# Tuning a minibinder against carbamate kinase

The starting design is a 65-residue minibinder that lays two helices and their neighbouring loops against a carbamate kinase from Streptomycetaceae. All structures and outcomes here are predicted by a model, and none comes from an experiment.

Target sequence: MRIVVSIDTDTFTEGDDIAVDLAAASLAELPQAGHEIVVVHGGPVETQAATGSRLVRALDALLAGRTVVALVTHAQVGAHDPLVHRPDRPLVRPQAVPEAQVVRELLADGTVVVCGGGIPVVRERGTARLRTVPVTVDPDRTAALLAVELDADILLFLTSATHLFAESGHGRPRPLLRLTPDELSGTRLPEAVIARAAVAADFVTRTGELAAVGPVDNALGILLGTTGTLIRPAPASLPAAD

Starting design: MSKEFKEFMKKEFDETLEALEDIEGELDEEQIKDIERNINSYVDLDEETKEFKKEAKEIIDRKRK

On the binder's first helix, F5 and F8 rest on a nonpolar target patch around I194 and A198, while A19 lies against target P82, L83 and R86. The second helix runs past target H80, D81, R93 and Q95, and the following loop reaches target D202 and T205.

Each trial mutates the best design so far, called the reference, and is compared with it. Residues named with numbers up to 65 are the binder's, and all others are the target's.

## Trial 1

E4 forms a salt bridge with target R188, and E30 with R125. What happens with E to I at position 4 and E to L at position 30?

The design ranks lower, and the reference stays. I4 touches I194 and L30 leans on R125, but neither can pair with a charge. Nonpolar contact seems a poor substitute beside these arginines.

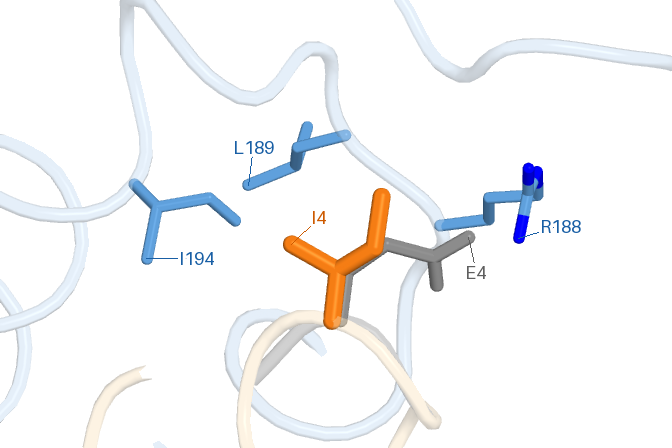
E to I at position 4, with the old side chain gray, the new one orange and target R188, L189 and I194 blue. In every panel, a dashed line is a polar contact in that particular model; the text follows the consensus of the predictions, so the two can differ.

## Trial 2

A19 sits against target P82, L83 and R86. How does A to Y at position 19 fare?

It is predicted to diminish binding sharply and is dropped. Y19 still meets P82 and R86 but leaves L83, and E18 loses its salt bridge to R86. The ring is probably too bulky for this close approach.

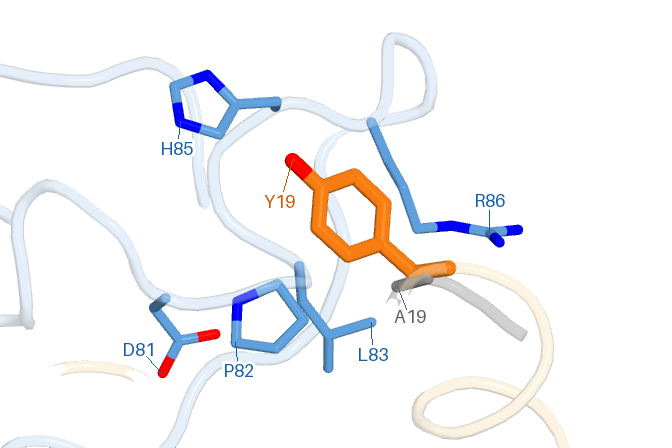
A to Y at position 19, beside target P82, L83 and R86.

## Trial 3

F5 contacts target S185, I194, A197 and A198. What does F to W at position 5 do?

The mutation is predicted to boost binding, and W5 enters the reference. It keeps those partners and adds L184, L189 and A201, although E4 slips off I194. The larger indole ring likely fills this mostly nonpolar site more completely.

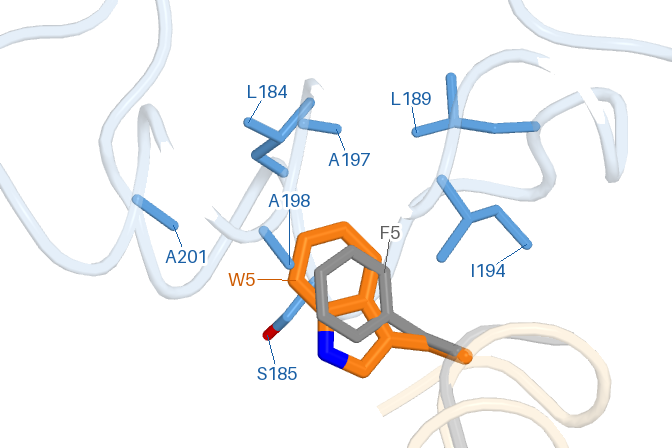
F to W at position 5, among target L184, L189, I194 and A201.

## Trial 4

E12 pairs with target R93, A19 touches P82, L83 and R86, and D34 hydrogen-bonds to the backbone of A79 and H80. What follows from E to L at position 12, A to G at position 19 and D to P at position 34?

The result is far inferior by the score and is discarded. The binder can no longer be placed reliably on the target, so there are no new contacts to interpret. Glycine and proline may destabilize the helices, and leucine removes a charge, but their effects cannot be separated.

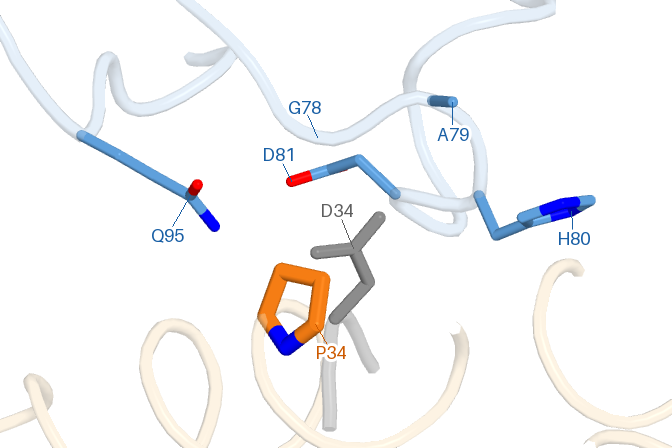
D to P at position 34, with target G78, A79, H80 and Q95.

## Trial 5

W5 fills the nonpolar site, L20 grazes target P82, and V43 rests on D202 and T205. What about W to Q at position 5, L to V at position 20 and V to T at position 43?

This variant is expected to be a much weaker binder, so the reference holds. V20 settles on P82, T43 hydrogen-bonds to D202, and Q5 bonds to the T187 backbone. However, most of the tryptophan's packing disappears, along with the bonds from S2 to the target backbone. Those losses plausibly outweigh the gains, though no mutation is tested alone.

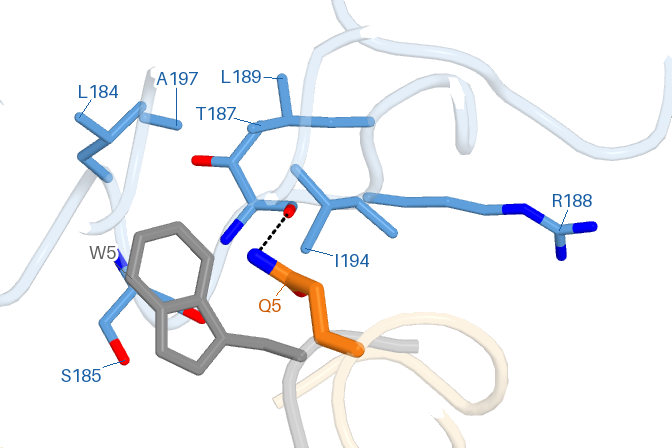
W to Q at position 5, near target L184, T187, L189 and I194.

## Trial 6

E18 makes a salt bridge to target R86, and Y42 lies against R93. Where do E to D at position 18 and Y to Q at position 42 leave the design?

It ranks lower, and neither mutation is kept. D18 has a backbone hydrogen bond to R86 in place of the bridge, and Q42 trades packing for a hydrogen bond to R93. Either the acid's shorter reach or the missing ring could be responsible.

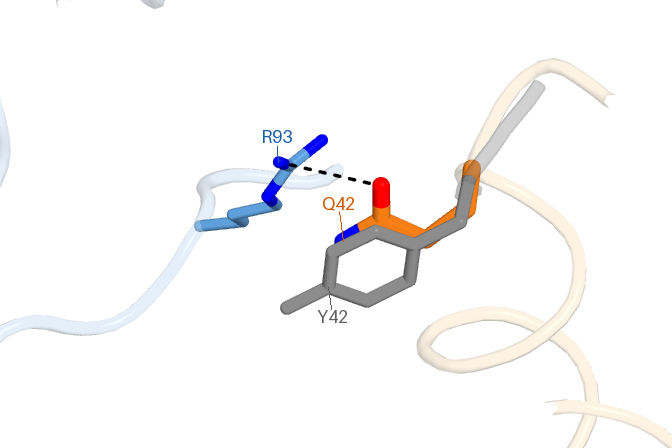
Y to Q at position 42, next to target R93.

## Trial 7

R37 touches target Q95 and hydrogen-bonds to it. Does R to K at position 37 matter?

The design ranks about level with the reference, which is retained. K37 keeps the contact without the hydrogen bond, suggesting that this bond contributes little.

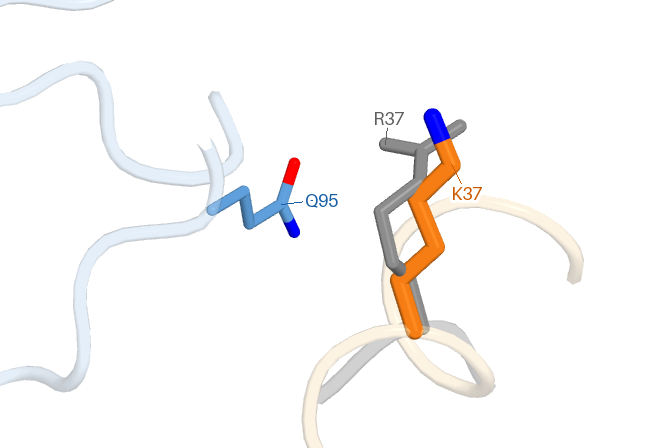
R to K at position 37, beside target Q95.

## Trial 8

R37 meets target Q95, while N38 touches and hydrogen-bonds to D81. What if R to K at position 37 comes with N to T at position 38?

The pair is superior by the score, and both join the reference. K37 lies on Q95, and T38 makes the same kinds of contact with D81 as asparagine did. Since lysine alone was neutral, threonine appears to make the difference, at least alongside K37. The contacts do not explain why.

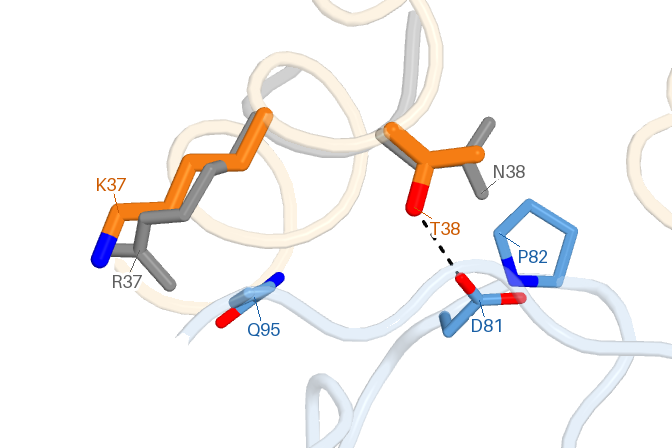
N to T at position 38 and R to K at position 37, with target D81, P82 and Q95.

## Trial 9

D28 pairs with target R125, and K37 rests on Q95. How does the design respond to D to S at position 28 and K to S at position 37?

A weaker binder is expected, and the reference is unchanged. S28 has no lasting partner, S37 only brushes Q95, and L20 comes away from P82. Serine probably lacks the charge for one site and the reach for the other.

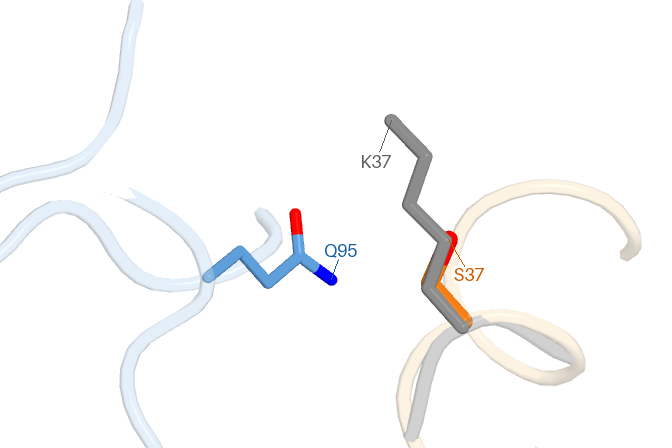
K to S at position 37, near target Q95.

## Trial 10

M1 skims target S185 and G186, I32 has no regular target partner, and V43 contacts D202, T205 and R206. What comes of M to Q at position 1, I to V at position 32 and V to G at position 43?

The design ranks higher and becomes the reference. Q1 and V32 remain peripheral, while G43 makes a backbone hydrogen bond to D202. Elsewhere, E12 switches from R93 to R141, F8 reaches A198, and W5 leaves I194. Glycine may let the loop sit closer, but the credit belongs to the set.

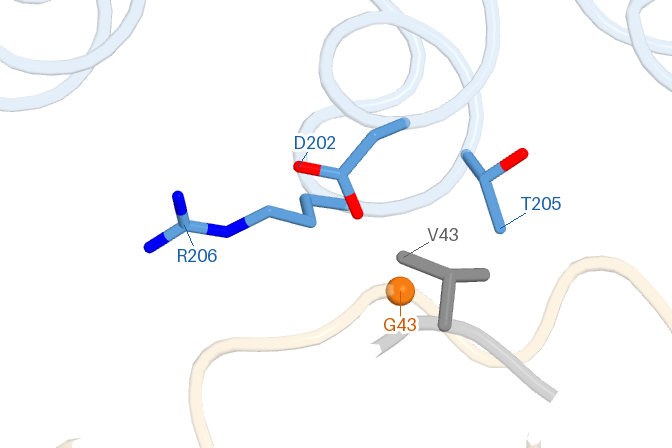
V to G at position 43, facing target D202, T205 and R206.

## Trial 11

Q1 hardly meets the target, while D34 hydrogen-bonds to Q95 and the backbone of A79 and H80. What is the effect of Q to L at position 1 with D to Y at position 34?

Together they are predicted to diminish binding greatly and are set aside. L1 touches S185. Y34 lies against G78, H80 and Q95 and still bonds to Q95, but the bonds to A79 and H80 vanish. A compact carboxylate probably suits this target loop better than a ring.

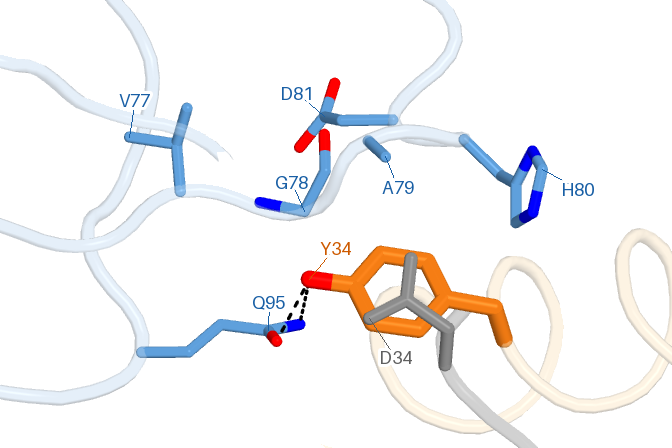
D to Y at position 34, beside target G78, A79, H80 and Q95.

## Trial 12

G43 bonds through its backbone to target D202, and L45 covers P181. How do G to E at position 43 and L to D at position 45 compare?

They are inferior by the score, so the reference stands. E43 contacts D202, T205 and R206 without the backbone bond, and D45 finds no stable partner. Negative charge near D202 and the lost nonpolar contact with P181 are both plausible costs.

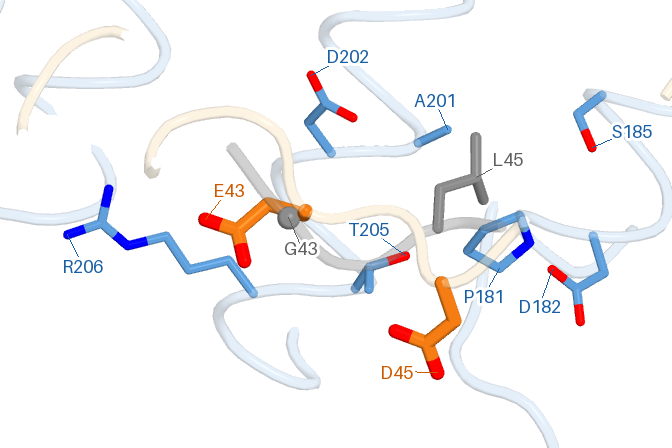
G to E at position 43 and L to D at position 45, with target P181, D202, T205 and R206.

## Trial 13

W5 reaches target L184, L189 and A201, while F8 covers I194, A195 and A198. What results from W to Q at position 5 and F to W at position 8?

The variant ranks far lower and is not kept. Q5 hydrogen-bonds to the backbone of L184, S185 and T187 but gives up most of the packing. W8 touches I194 and A195 and misses A198. Apparently neither polar bonds nor a larger neighbour can replace the ring at position 5.

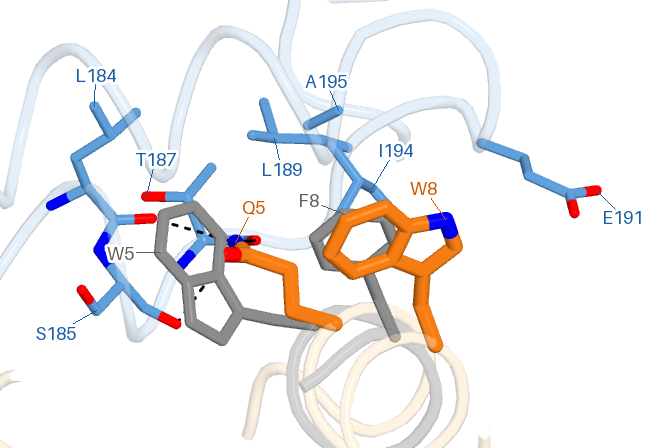
W to Q at position 5 and F to W at position 8, near target L184, S185, T187, I194 and A195.

## Trial 14

W5 extends to target A201, and G43 bonds to D202. What happens when W to F at position 5 and G to V at position 43 restore the starting residues?

The design is expected to be a far weaker binder, and W5 and G43 stay. F5 occupies much of the site but falls short of A201, while V43 touches D202 and T205 without the backbone bond. This agrees with trials 3 and 10, though each mutation's share is unknown.

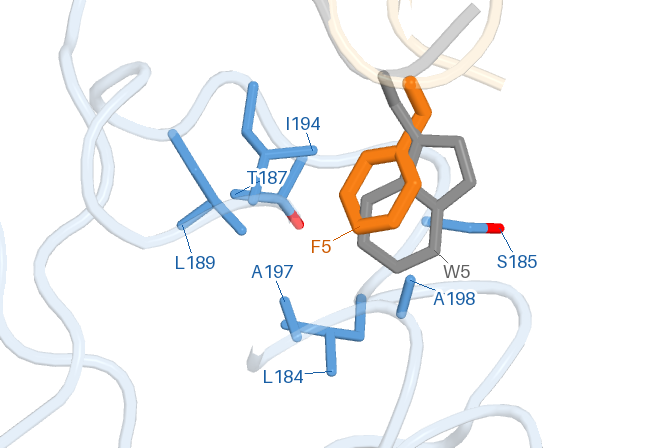
W to F at position 5, among target L184, L189, I194 and A198.

## Trial 15

Y42 leans on target R93. What does Y to E at position 42 bring?

It is predicted to diminish binding and is left out. E42 forms salt bridges with R93 and R141, but E12 loses R141, W5 loses A201 and F8 loses A198. The new acid may compete with E12 and shift the first helix, so an attractive local pairing can carry costs elsewhere.

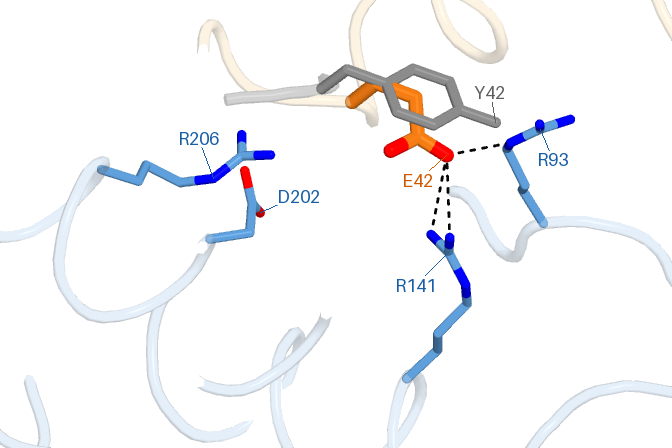
Y to E at position 42, with target R93 and R141.

## Trial 16

S41 hydrogen-bonds to target R93 and R206, and D44 just reaches T205. Where do S to D at position 41 and D to N at position 44 land?

They rank lower than the reference, which remains. D41 makes salt bridges to both arginines, while N44 has no persistent contact. Again E12 leaves R141 and F8 leaves A198, suggesting that the new charge pairs do not repay the wider rearrangement.

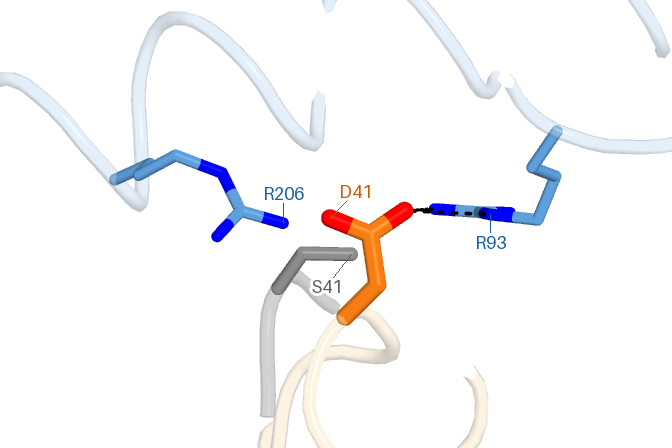
S to D at position 41, near target R93 and R206.

## Trial 17

E4 pairs with target R188, D34 holds the backbone of A79 and H80, and S41 bonds to R93 and R206. What about E to A at position 4, D to E at position 34 and S to V at position 41?

By the score this design is greatly inferior, and it is dropped. A4 loses the salt bridge, E34 merely touches H80, and V41 contacts R93 without bonding to it. Any of these could matter, though the behaviour of E34 suggests that its site needs a particular length as well as a charge.

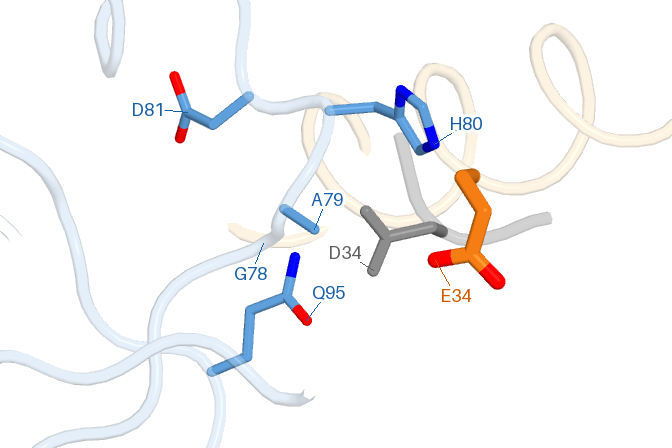
D to E at position 34, beside target A79, H80 and Q95.

## Trial 18

I35 rests on target H80, and Y42 on R93. How do I to Q at position 35 and Y to W at position 42 turn out?

The pair ranks much lower and is not adopted. Q35 swaps packing for a hydrogen bond to the H80 backbone, and W42 stays on R93, while T38 comes off R93 and L45 off P181. The larger ring may crowd its neighbours, or the loss of isoleucine may loosen the fit.

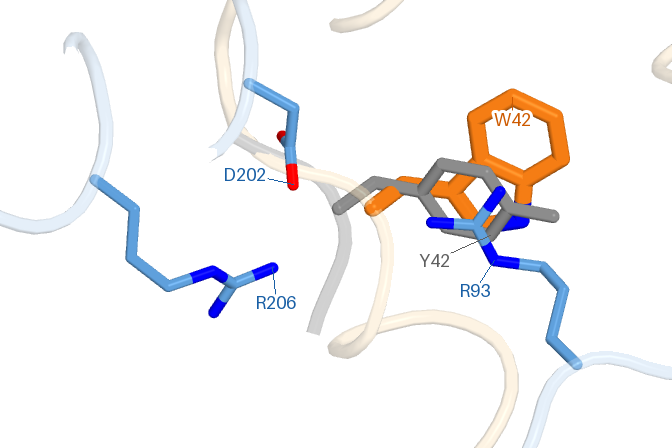
Y to W at position 42, with target R93, D202 and R206.

## The resulting design

The best design comes from trial 10 and is expected to be a much stronger binder than the start. It differs by Q1, W5, V32, K37, T38 and G43.

Final sequence: QSKEWKEFMKKEFDETLEALEDIEGELDEEQVKDIEKTINSYGDLDEETKEFKKEAKEIIDRKRK

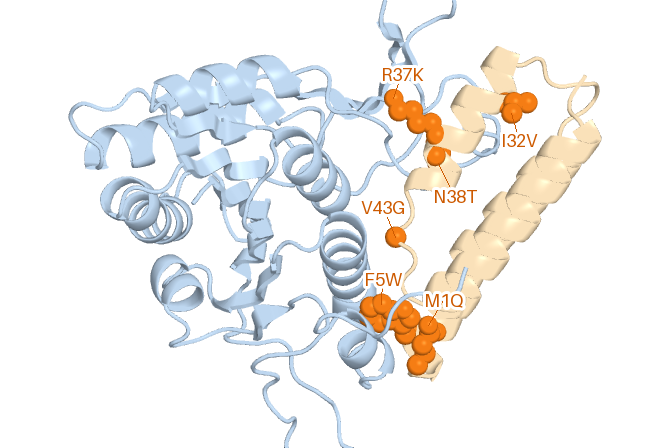
The final complex, with the target pale blue, the binder pale orange and the side chains that differ from the start as orange spheres.

## What this target wants

The predictions favor a large aromatic side chain at binder position 5, against target L184, L189, A197, A198 and A201. Tryptophan is the best residue tried there, with F8 covering the adjoining surface. They also favor alanine over a bulky ring at position 19, beside target P82 and L83.

Combined mutations give less certain support to aspartate at position 34 for the target backbone at A79 and H80, threonine at position 38, and glycine at position 43 near target D202. The favored design also keeps acids at positions 4, 12, 18, 28 and 30 facing target arginines, S41 and Y42 against target R93, and nonpolar I35 and L45 on target H80 and P181.

The predictions argue against glutamine at position 5, helix-breaking residues within the helices, and longer side chains at position 34. They also discourage extra acids at positions 41 and 42, where new salt bridges come with the loss of existing contacts.